Q: The target is a YokE-like PH domain-containing protein from Lachnospiraceae, possibly a single domain of it: MKVQKILLELKKNNLLDDRDIFTYATIQNAFGGAIEVIRGGVLISVCHEKLYIHRAKLDNSYGECYFEFYVSELQDVKGKAGLFGGRFSFVVNGQRYRFQLPSRANAFVDYFTKK

The starting design is a 94-residue minibinder: SLTEEEIEKLARRLAKIVKAYVVEGKISKEEAQRRLREELLKYDDEPYVFFLIELAFASKLKELMKDPEQRKAAEELAGEVRDEIARENDLDLN

Computed backbone of the complex, before any changes:
């Protein structure tokens, strides 16, 4: 599935705005406590002031929404883009979420790490 | 679409291509790039699958190449090919 088709679908569903802030990622640590362990990949997108995390599928589409946060409630946001080692993390409600990012995730990382 | 097993097998093939150049000196840089491009171009419009291939490739490099400097050189070579493919197709995104 082409990237533009995925972007148009996300925008149609109000999961992504015209800034195109999105990435695929894998979770480096399981969400603890009351939520069953999330395995595999996710699609992270930003629409206005909200961040959405959906299940990623092998056909490149997205599935159920795992998490929905206000960007303003993310604490201790860290990110580094890299050729083969992008990373992204933040804290919400005392829980740290860590992700491995694909190569060329610069725009996504810049959104969170630049003022 | 590709299964996880097919992604792993592809990642092993990619890792062997870069090893043939970086470690074994059996092929030129240009030939390694050509072989990598031939394999990776098939997935230039499947961003999640491409990402999973990248992850599996890095894992296979750790398995097949013990020297961190050789792994870095292999990753840079593959990254150059990915950048070339992305430039050819990012015109539709930019």
């Amino acid at each position: 599935m082409k990237v533009q088709k995925i972007l148009l679908e996300l925008k149609k569903n109000n999961l992504l705005d015209d800034r195109d802030i999105f990435t695929y990622a894998t979770i480096q640590n399981a969400f603890g406590g009351a939520i069953e362990v999330i395995r595999g990949g996710v699609l992270i997108s930003v629409c206005h002031e909200k961040l959405y995390i959906h299940r990623a599928k092998l056909d490149n589409s997205y599935g159920e929404c795992y998490f929905e946060f206000y960007v303003s409630e993310l604490q201790d946001v860290k990110g580094k883009a890299g050729l083969f080692g992008g990373r992204f993390s933040f804290v919400v409600n005392g829980q740290r979420y860590r992700f491995q990012l694909p190569s060329r995730a610069n725009a996504f990382v810049d959104y969170f790490t630049k003022k | 679409s590709l299964t996880e097993e097919e992604i792993e097998k592809l990642a092993r093939r990619l890792a062997k291509i870069v090893k043939a150049y970086v470690v074994e000196g059996k092929i030129s840089k240009e030939e390694a790039q050509r072989r990598l491009r031939e394999e990776l171009l098939k997935y230039d419009d499947e961003p999640y699958v491409f990402f999973l291939i990248e992850l599996a490739f890095a894992s296979k490099l750790k398995e097949l190449m013990k020297d961190p400097e050789q792994r870095k050189a292999a990753e840079e070579l593959a990254g150059e090919v990915r950048d070339e493919i992305a430039r050819e197709n990012d015109l539709d995104l930019n």

What is the site like?

A: Target strands supply Tyr24, Ala25, Thr26 and Gln100 to Pro102. Loops add Leu58, Asn60, Leu83, Phe84, Ser103 and Arg104, and a helix adds Lys2 and Val3. All structures and binding effects here are computed, not measured. Each variant is built on and compared with the parent, the best design so far.

Q: What does Y48D do in binder helix 3?

A: It is predicted to be strongly deleterious. Tyr48 lies against target Tyr24, Ala56 and Leu58 and hydrogen-bonds to the Gly41 backbone. The variant has no reliable placement, probably because a short, charged side chain cannot replace that ring.

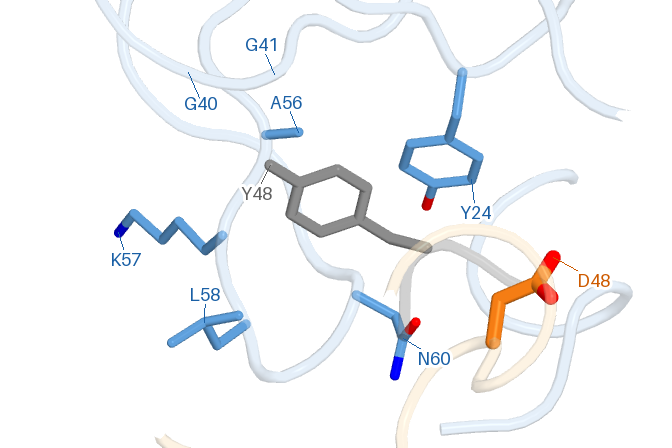
Y48D on the parent's pose near target Tyr24 and Leu58, with the old side chain gray, the new orange and target residues blue. Dashes in these pictures mark polar contacts in a single prediction; a bond that most other predictions lack is treated as absent in the text.

Q: And V49I, next door?

A: Computed binding goes down. Isoleucine reaches target Leu58, but Val49's backbone hydrogen bond to target Asn60 disappears, apparently a poor trade.

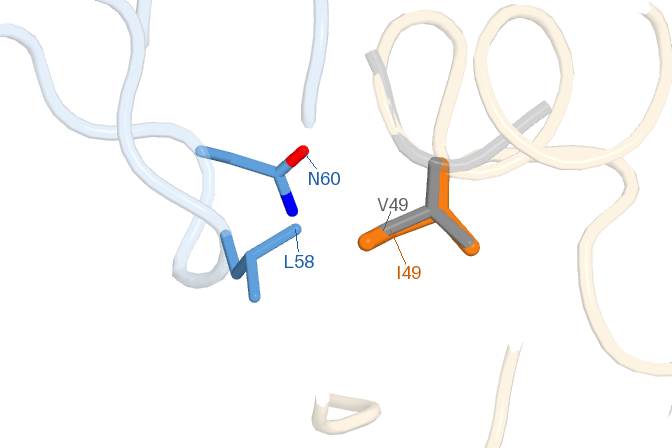
V49I beside target Leu58 and Asn60.

Q: What about P47R in the same helix?

A: The edit is predicted to be very harmful. Pro47 nestles against target Val3, Tyr24 and Asn60, while arginine leaves the docking uncertain. This spot seems to suit a compact, uncharged residue.

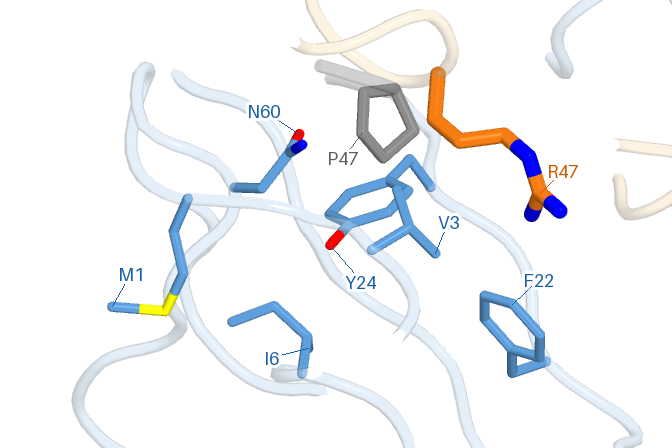
P47R near target Val3, Tyr24 and Asn60.

Q: Suppose L52R in helix 3 joins E75R and E76R in helix 4?

A: Computed binding drops sharply, and no dependable complex emerges. The original residues lie by target Leu58, Phe84 and Leu83, respectively. Arginines may suit these nonpolar neighbors poorly, but no single edit can be blamed.

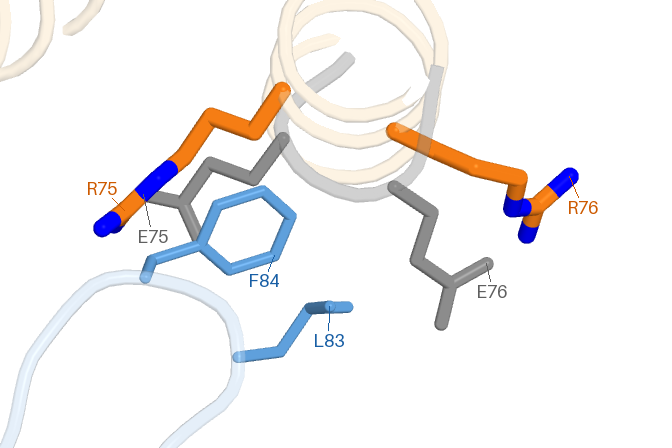
E75R and E76R by target Leu83 and Phe84.

Q: How does L2I fare in the binder's opening loop?

A: It is predicted to be beneficial and is carried forward. Both side chains only graze target Leu58, so their contacts do not explain the gain.

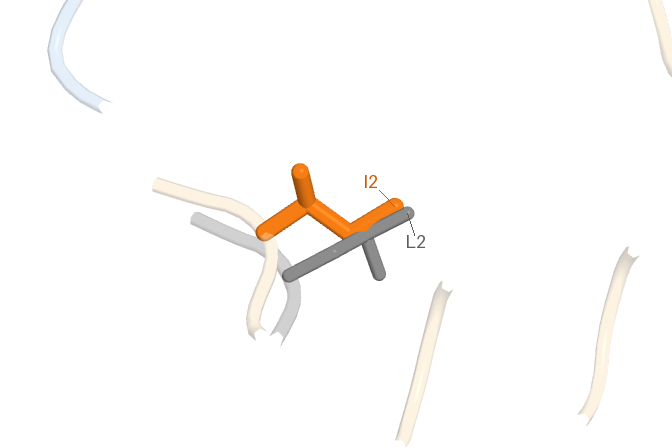
L2I, with no target residue close enough to draw.

Q: What happens with D45V, in the loop before helix 3?

A: Computed binding falls steeply. Asp45 rests on target Lys2, whereas valine finds no steady partner. The binder shifts, bringing helix 1 against target Ile38 and Arg39 but losing hydrogen bonds to the target backbone at Gly41 and Ser103.

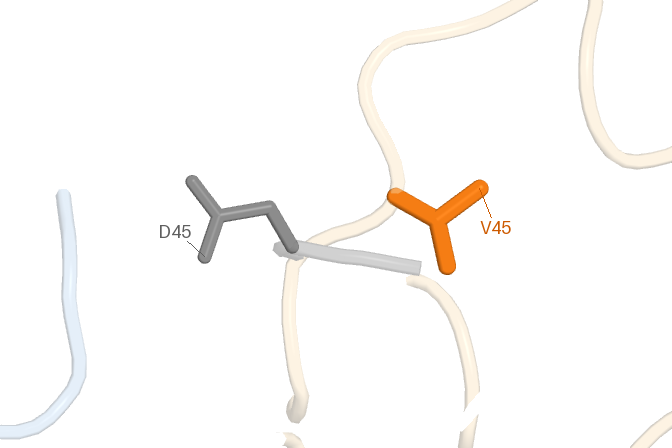
D45V, with the parent laid onto the new pose.

Q: And F51H in helix 3, with E76H and D83Q in helix 4?

A: Together they are predicted to be neutral, so the parent stays. His51 gives up Phe51's contact with target Tyr24 but hydrogen-bonds to Thr26. His76 loses target Phe84, and Gln83 loses the salt bridge to target Arg104, which binder Asp44 takes over. Gains and losses may cancel.

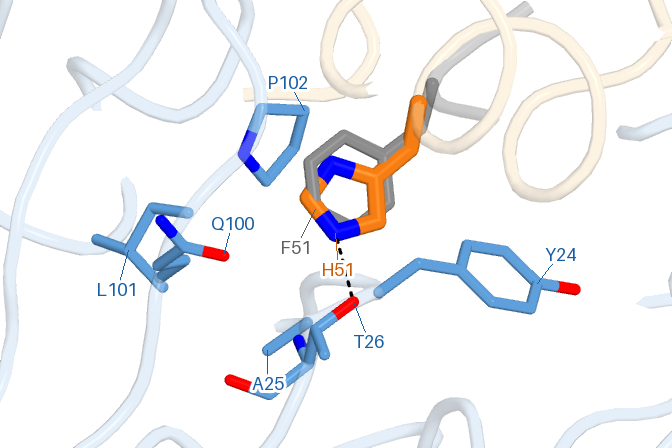
F51H among target Tyr24, Thr26 and Pro102.

Q: What about S1R at the binder's tip, plus F51R and D83G?

A: This set is predicted to be highly deleterious, with no trustworthy pose. Ser1 is peripheral, but Phe51 covers the target strands and Asp83 pairs with target Arg104. Losing both ring and salt bridge is a plausible cause.

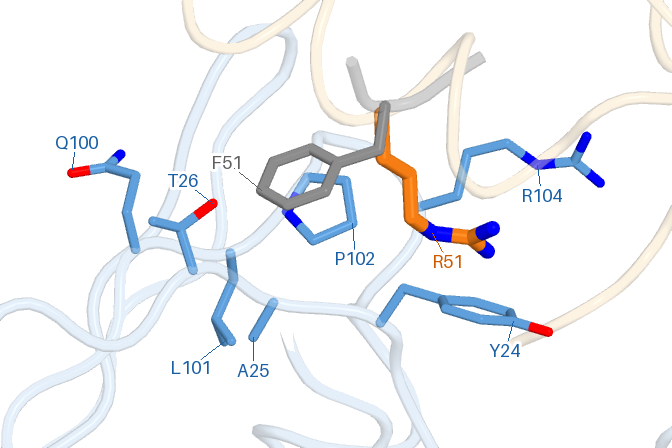
F51R near target Tyr24, Pro102 and Arg104.

Q: How do S1A, Y48N and E76D do?

A: Computed binding goes far down. Asn48 hydrogen-bonds to the target's Lys57 backbone but loses tyrosine's packing on Gly41, Ala56 and Leu58. Asp76 leaves target Phe84, and Ala1 has no lasting contact. As with Y48D, the missing ring is a likely contributor.

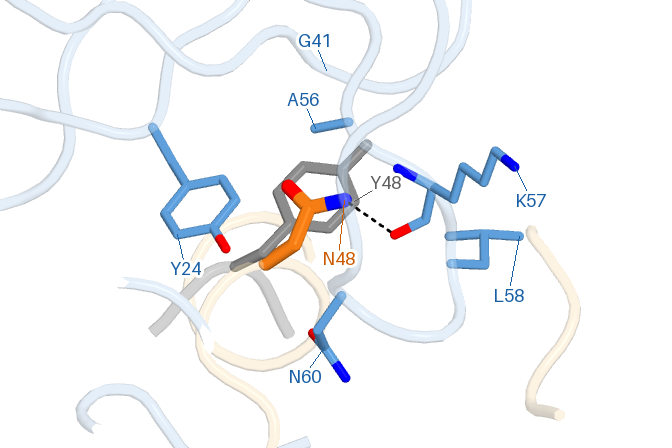
Y48N beside target Tyr24, Lys57 and Asn60.

Q: And I7M in helix 1, with the loop edit E46K and F51W?

A: They are predicted to be very harmful, and the binder cannot be placed reliably. Ile7 only brushes target Leu58, but this parent's Glu46 forms a salt bridge with target Lys2. Lysine could repel that partner, and tryptophan could crowd Phe51's site.

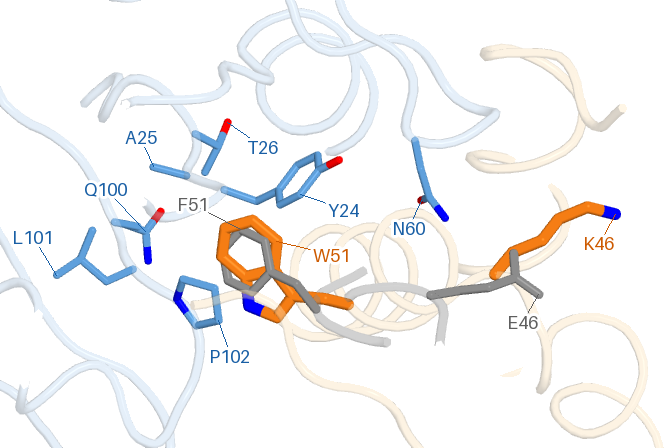
F51W and E46K with target Tyr24, Asn60 and Pro102.

Q: What of E4D, L55E and E80K, in helices 1, 3 and 4?

A: Computed binding plunges, leaving no credible pose. Of the original residues, only Leu55 has a firm contact, with target Gln100. A charge there may be costly, though this variant does not isolate it.

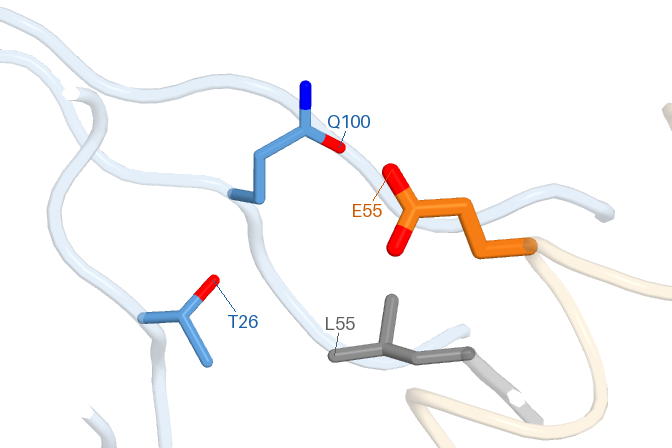
L55E near target Thr26 and Gln100.

Q: What does L55A do alone?

A: It is predicted to be deleterious. Alanine no longer reaches target Gln100, suggesting that leucine's length provides useful packing.

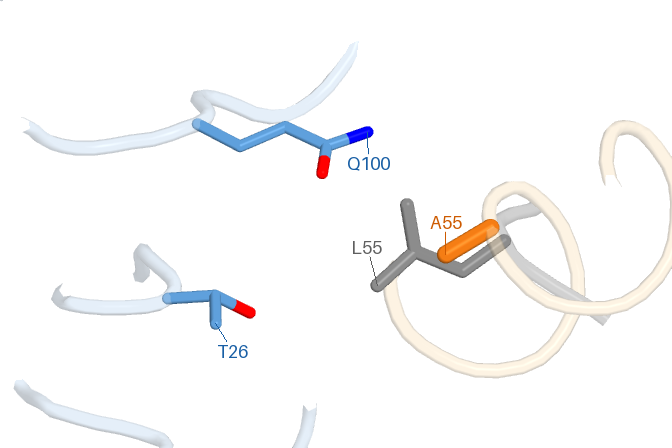
L55A beside target Thr26 and Gln100.

Q: How about the loop edits D45E, E46K and N94K?

A: Computed binding declines. Glu45 picks up the salt bridge to target Lys2 that Lys46 loses. At the binder's tail, Lys94 trades faint contacts around target Pro102 for one with Asp20. The replacement bridge apparently does not make up for the other changes.

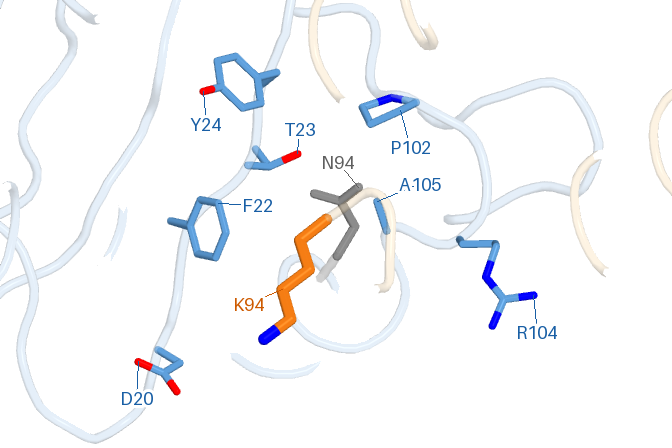
N94K near target Asp20, Phe22 and Pro102.

Q: And E46Y by itself?

A: That is predicted to be harmful. Tyrosine leaves target Lys2 to lie against Asp59 and Asn60. Binder Asp45 takes over the Lys2 salt bridge, so the contacts give no clear explanation.

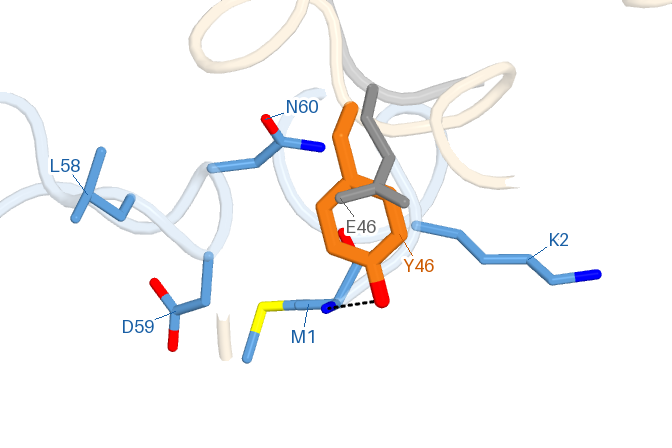
E46Y with target Lys2, Asp59 and Asn60.

Q: What comes of F51V, E80Y and D83Y?

A: Computed binding goes down, and the binder shifts. Val51 keeps target Tyr24 and Pro102 but loses Ala25, Thr26 and Leu101. Neither tyrosine finds a stable partner, and the bridge to target Arg104 is gone. Both losses could contribute.

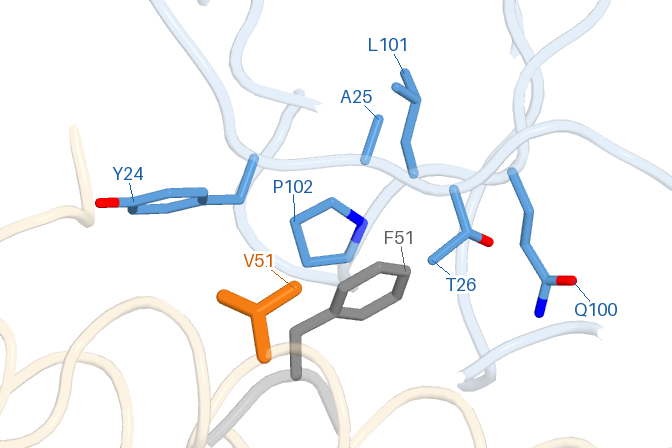
F51V among target Tyr24, Thr26 and Pro102.

Q: Suppose D45V accompanies A58F in helix 3 and R71W in helix 4?

A: The combination is predicted to be helpful and becomes the parent. Ala58 and Arg71 have no steady contacts, but both new rings meet target Phe84. In a shifted pose, Val45's backbone hydrogen-bonds to target Lys2, and binder Asp44 replaces Glu46 in the salt bridge. Since D45V alone is predicted to be very harmful, the aromatic pair probably drives the gain, though neither ring is tested alone.

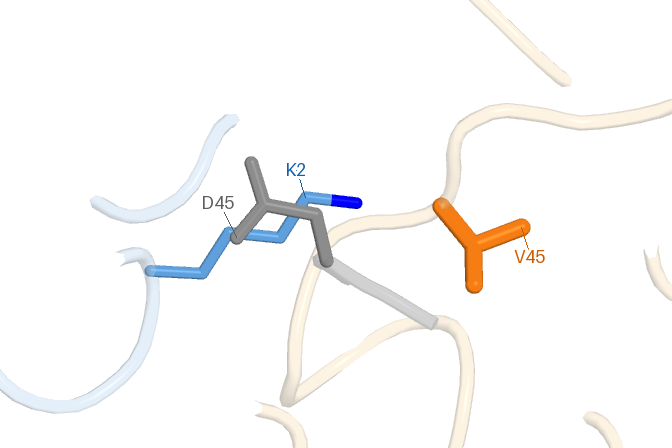
D45V near target Lys2, with the earlier binder laid onto the new pose.

Q: What about Y48N and F58L, with L93D in the tail?

A: They are predicted to be deleterious. Asn48 exchanges much of the ring's packing for hydrogen bonds, while binder Leu58 still touches target Phe84. Asp93 loses leucine's hold on target Phe22, Tyr24 and Pro102. Polar contacts seem not to repay the lost nonpolar ones.

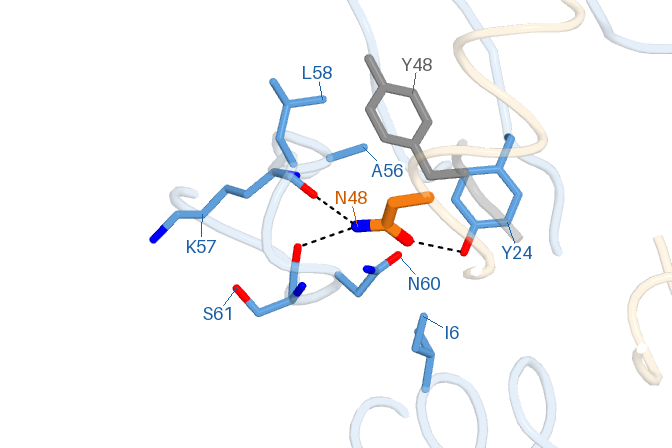
Y48N near target Tyr24, Lys57 and Ser61.

Q: And E54S in helix 3, with F58W and E75R?

A: Computed binding falls a long way. Trp58 and Arg75 both still touch target Phe84, though Arg75 loses target Leu83. Ser54 lacks Glu54's hydrogen bonds to the backbone and side chain of target Ser103, a plausible but unisolated cause.

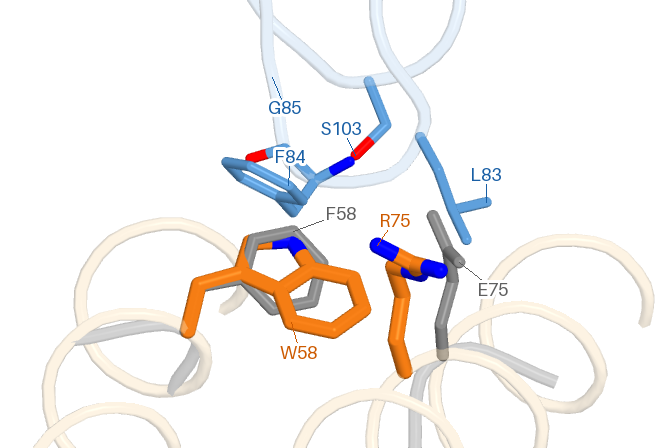
F58W and E75R by target Leu83, Phe84 and Ser103.

Q: How do I2M, E46G and Y48F fare?

A: Computed binding goes up, and all three are kept. Phe48 preserves tyrosine's packing, suggesting that the hydroxyl is dispensable here. Met2 remains peripheral, and Gly46 gives up packing on target Asp59 and Asn60. Elsewhere, binder Pro47 regains target Tyr24, and binder Asp90 engages target Val3 and Gln4. Glycine may let the loop settle differently, but the credit cannot be divided.

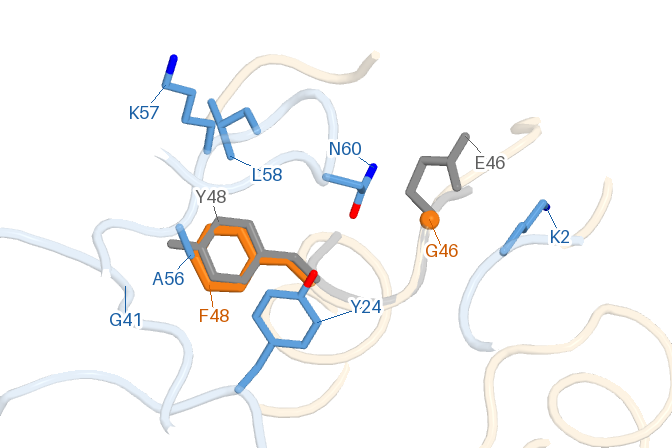
Y48F and E46G with target Lys2, Tyr24 and Asn60.

Q: Which design is best overall?

A: That variant, predicted to bind far better than the start, carries L2M, D45V, E46G, Y48F, A58F and R71W: SMTEEEIEKLARRLAKIVKAYVVEGKISKEEAQRRLREELLKYDVGPFVFFLIELAFFSKLKELMKDPEQWKAAEELAGEVRDEIARENDLDLN

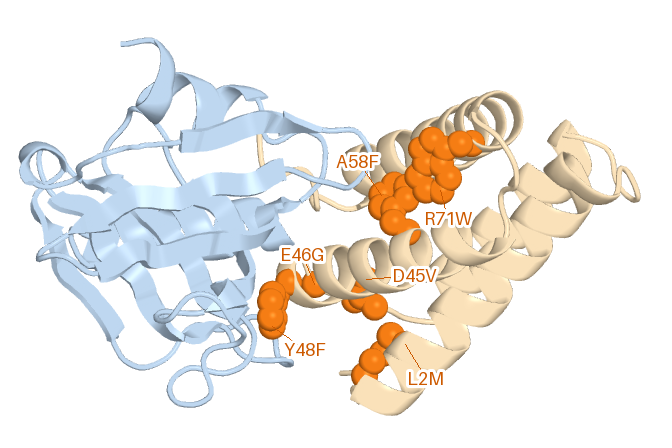
The final complex, with the target pale blue, the binder pale orange and side chains that differ from the start as orange spheres.

Q: What does this target want from a binder?

A: The predictions favor a largely nonpolar face on helix 3: compact Pro47 by target Val3, an aromatic ring at 48 against target Tyr24 and Leu58, Phe51 across the strands, and Leu55 reaching target Gln100. Histidine at 51 is tolerated in one combination, and valine is preferred to isoleucine at 49. Binder Phe58 and Trp71 together cover target Phe84, while binder Leu93 rests on target Phe22 and Pro102.

Around that face, they favor binder Glu54 hydrogen-bonding to target Ser103, and acidic partners for target Lys2 and Arg104. They disfavor small polar residues at 48, arginine at 47 and a shortened side chain at 55. Charges at 51 or 55 and lysine at 46 also look risky, though they appear only alongside other edits. Valine at 45 is favored only in company with the added aromatic pair.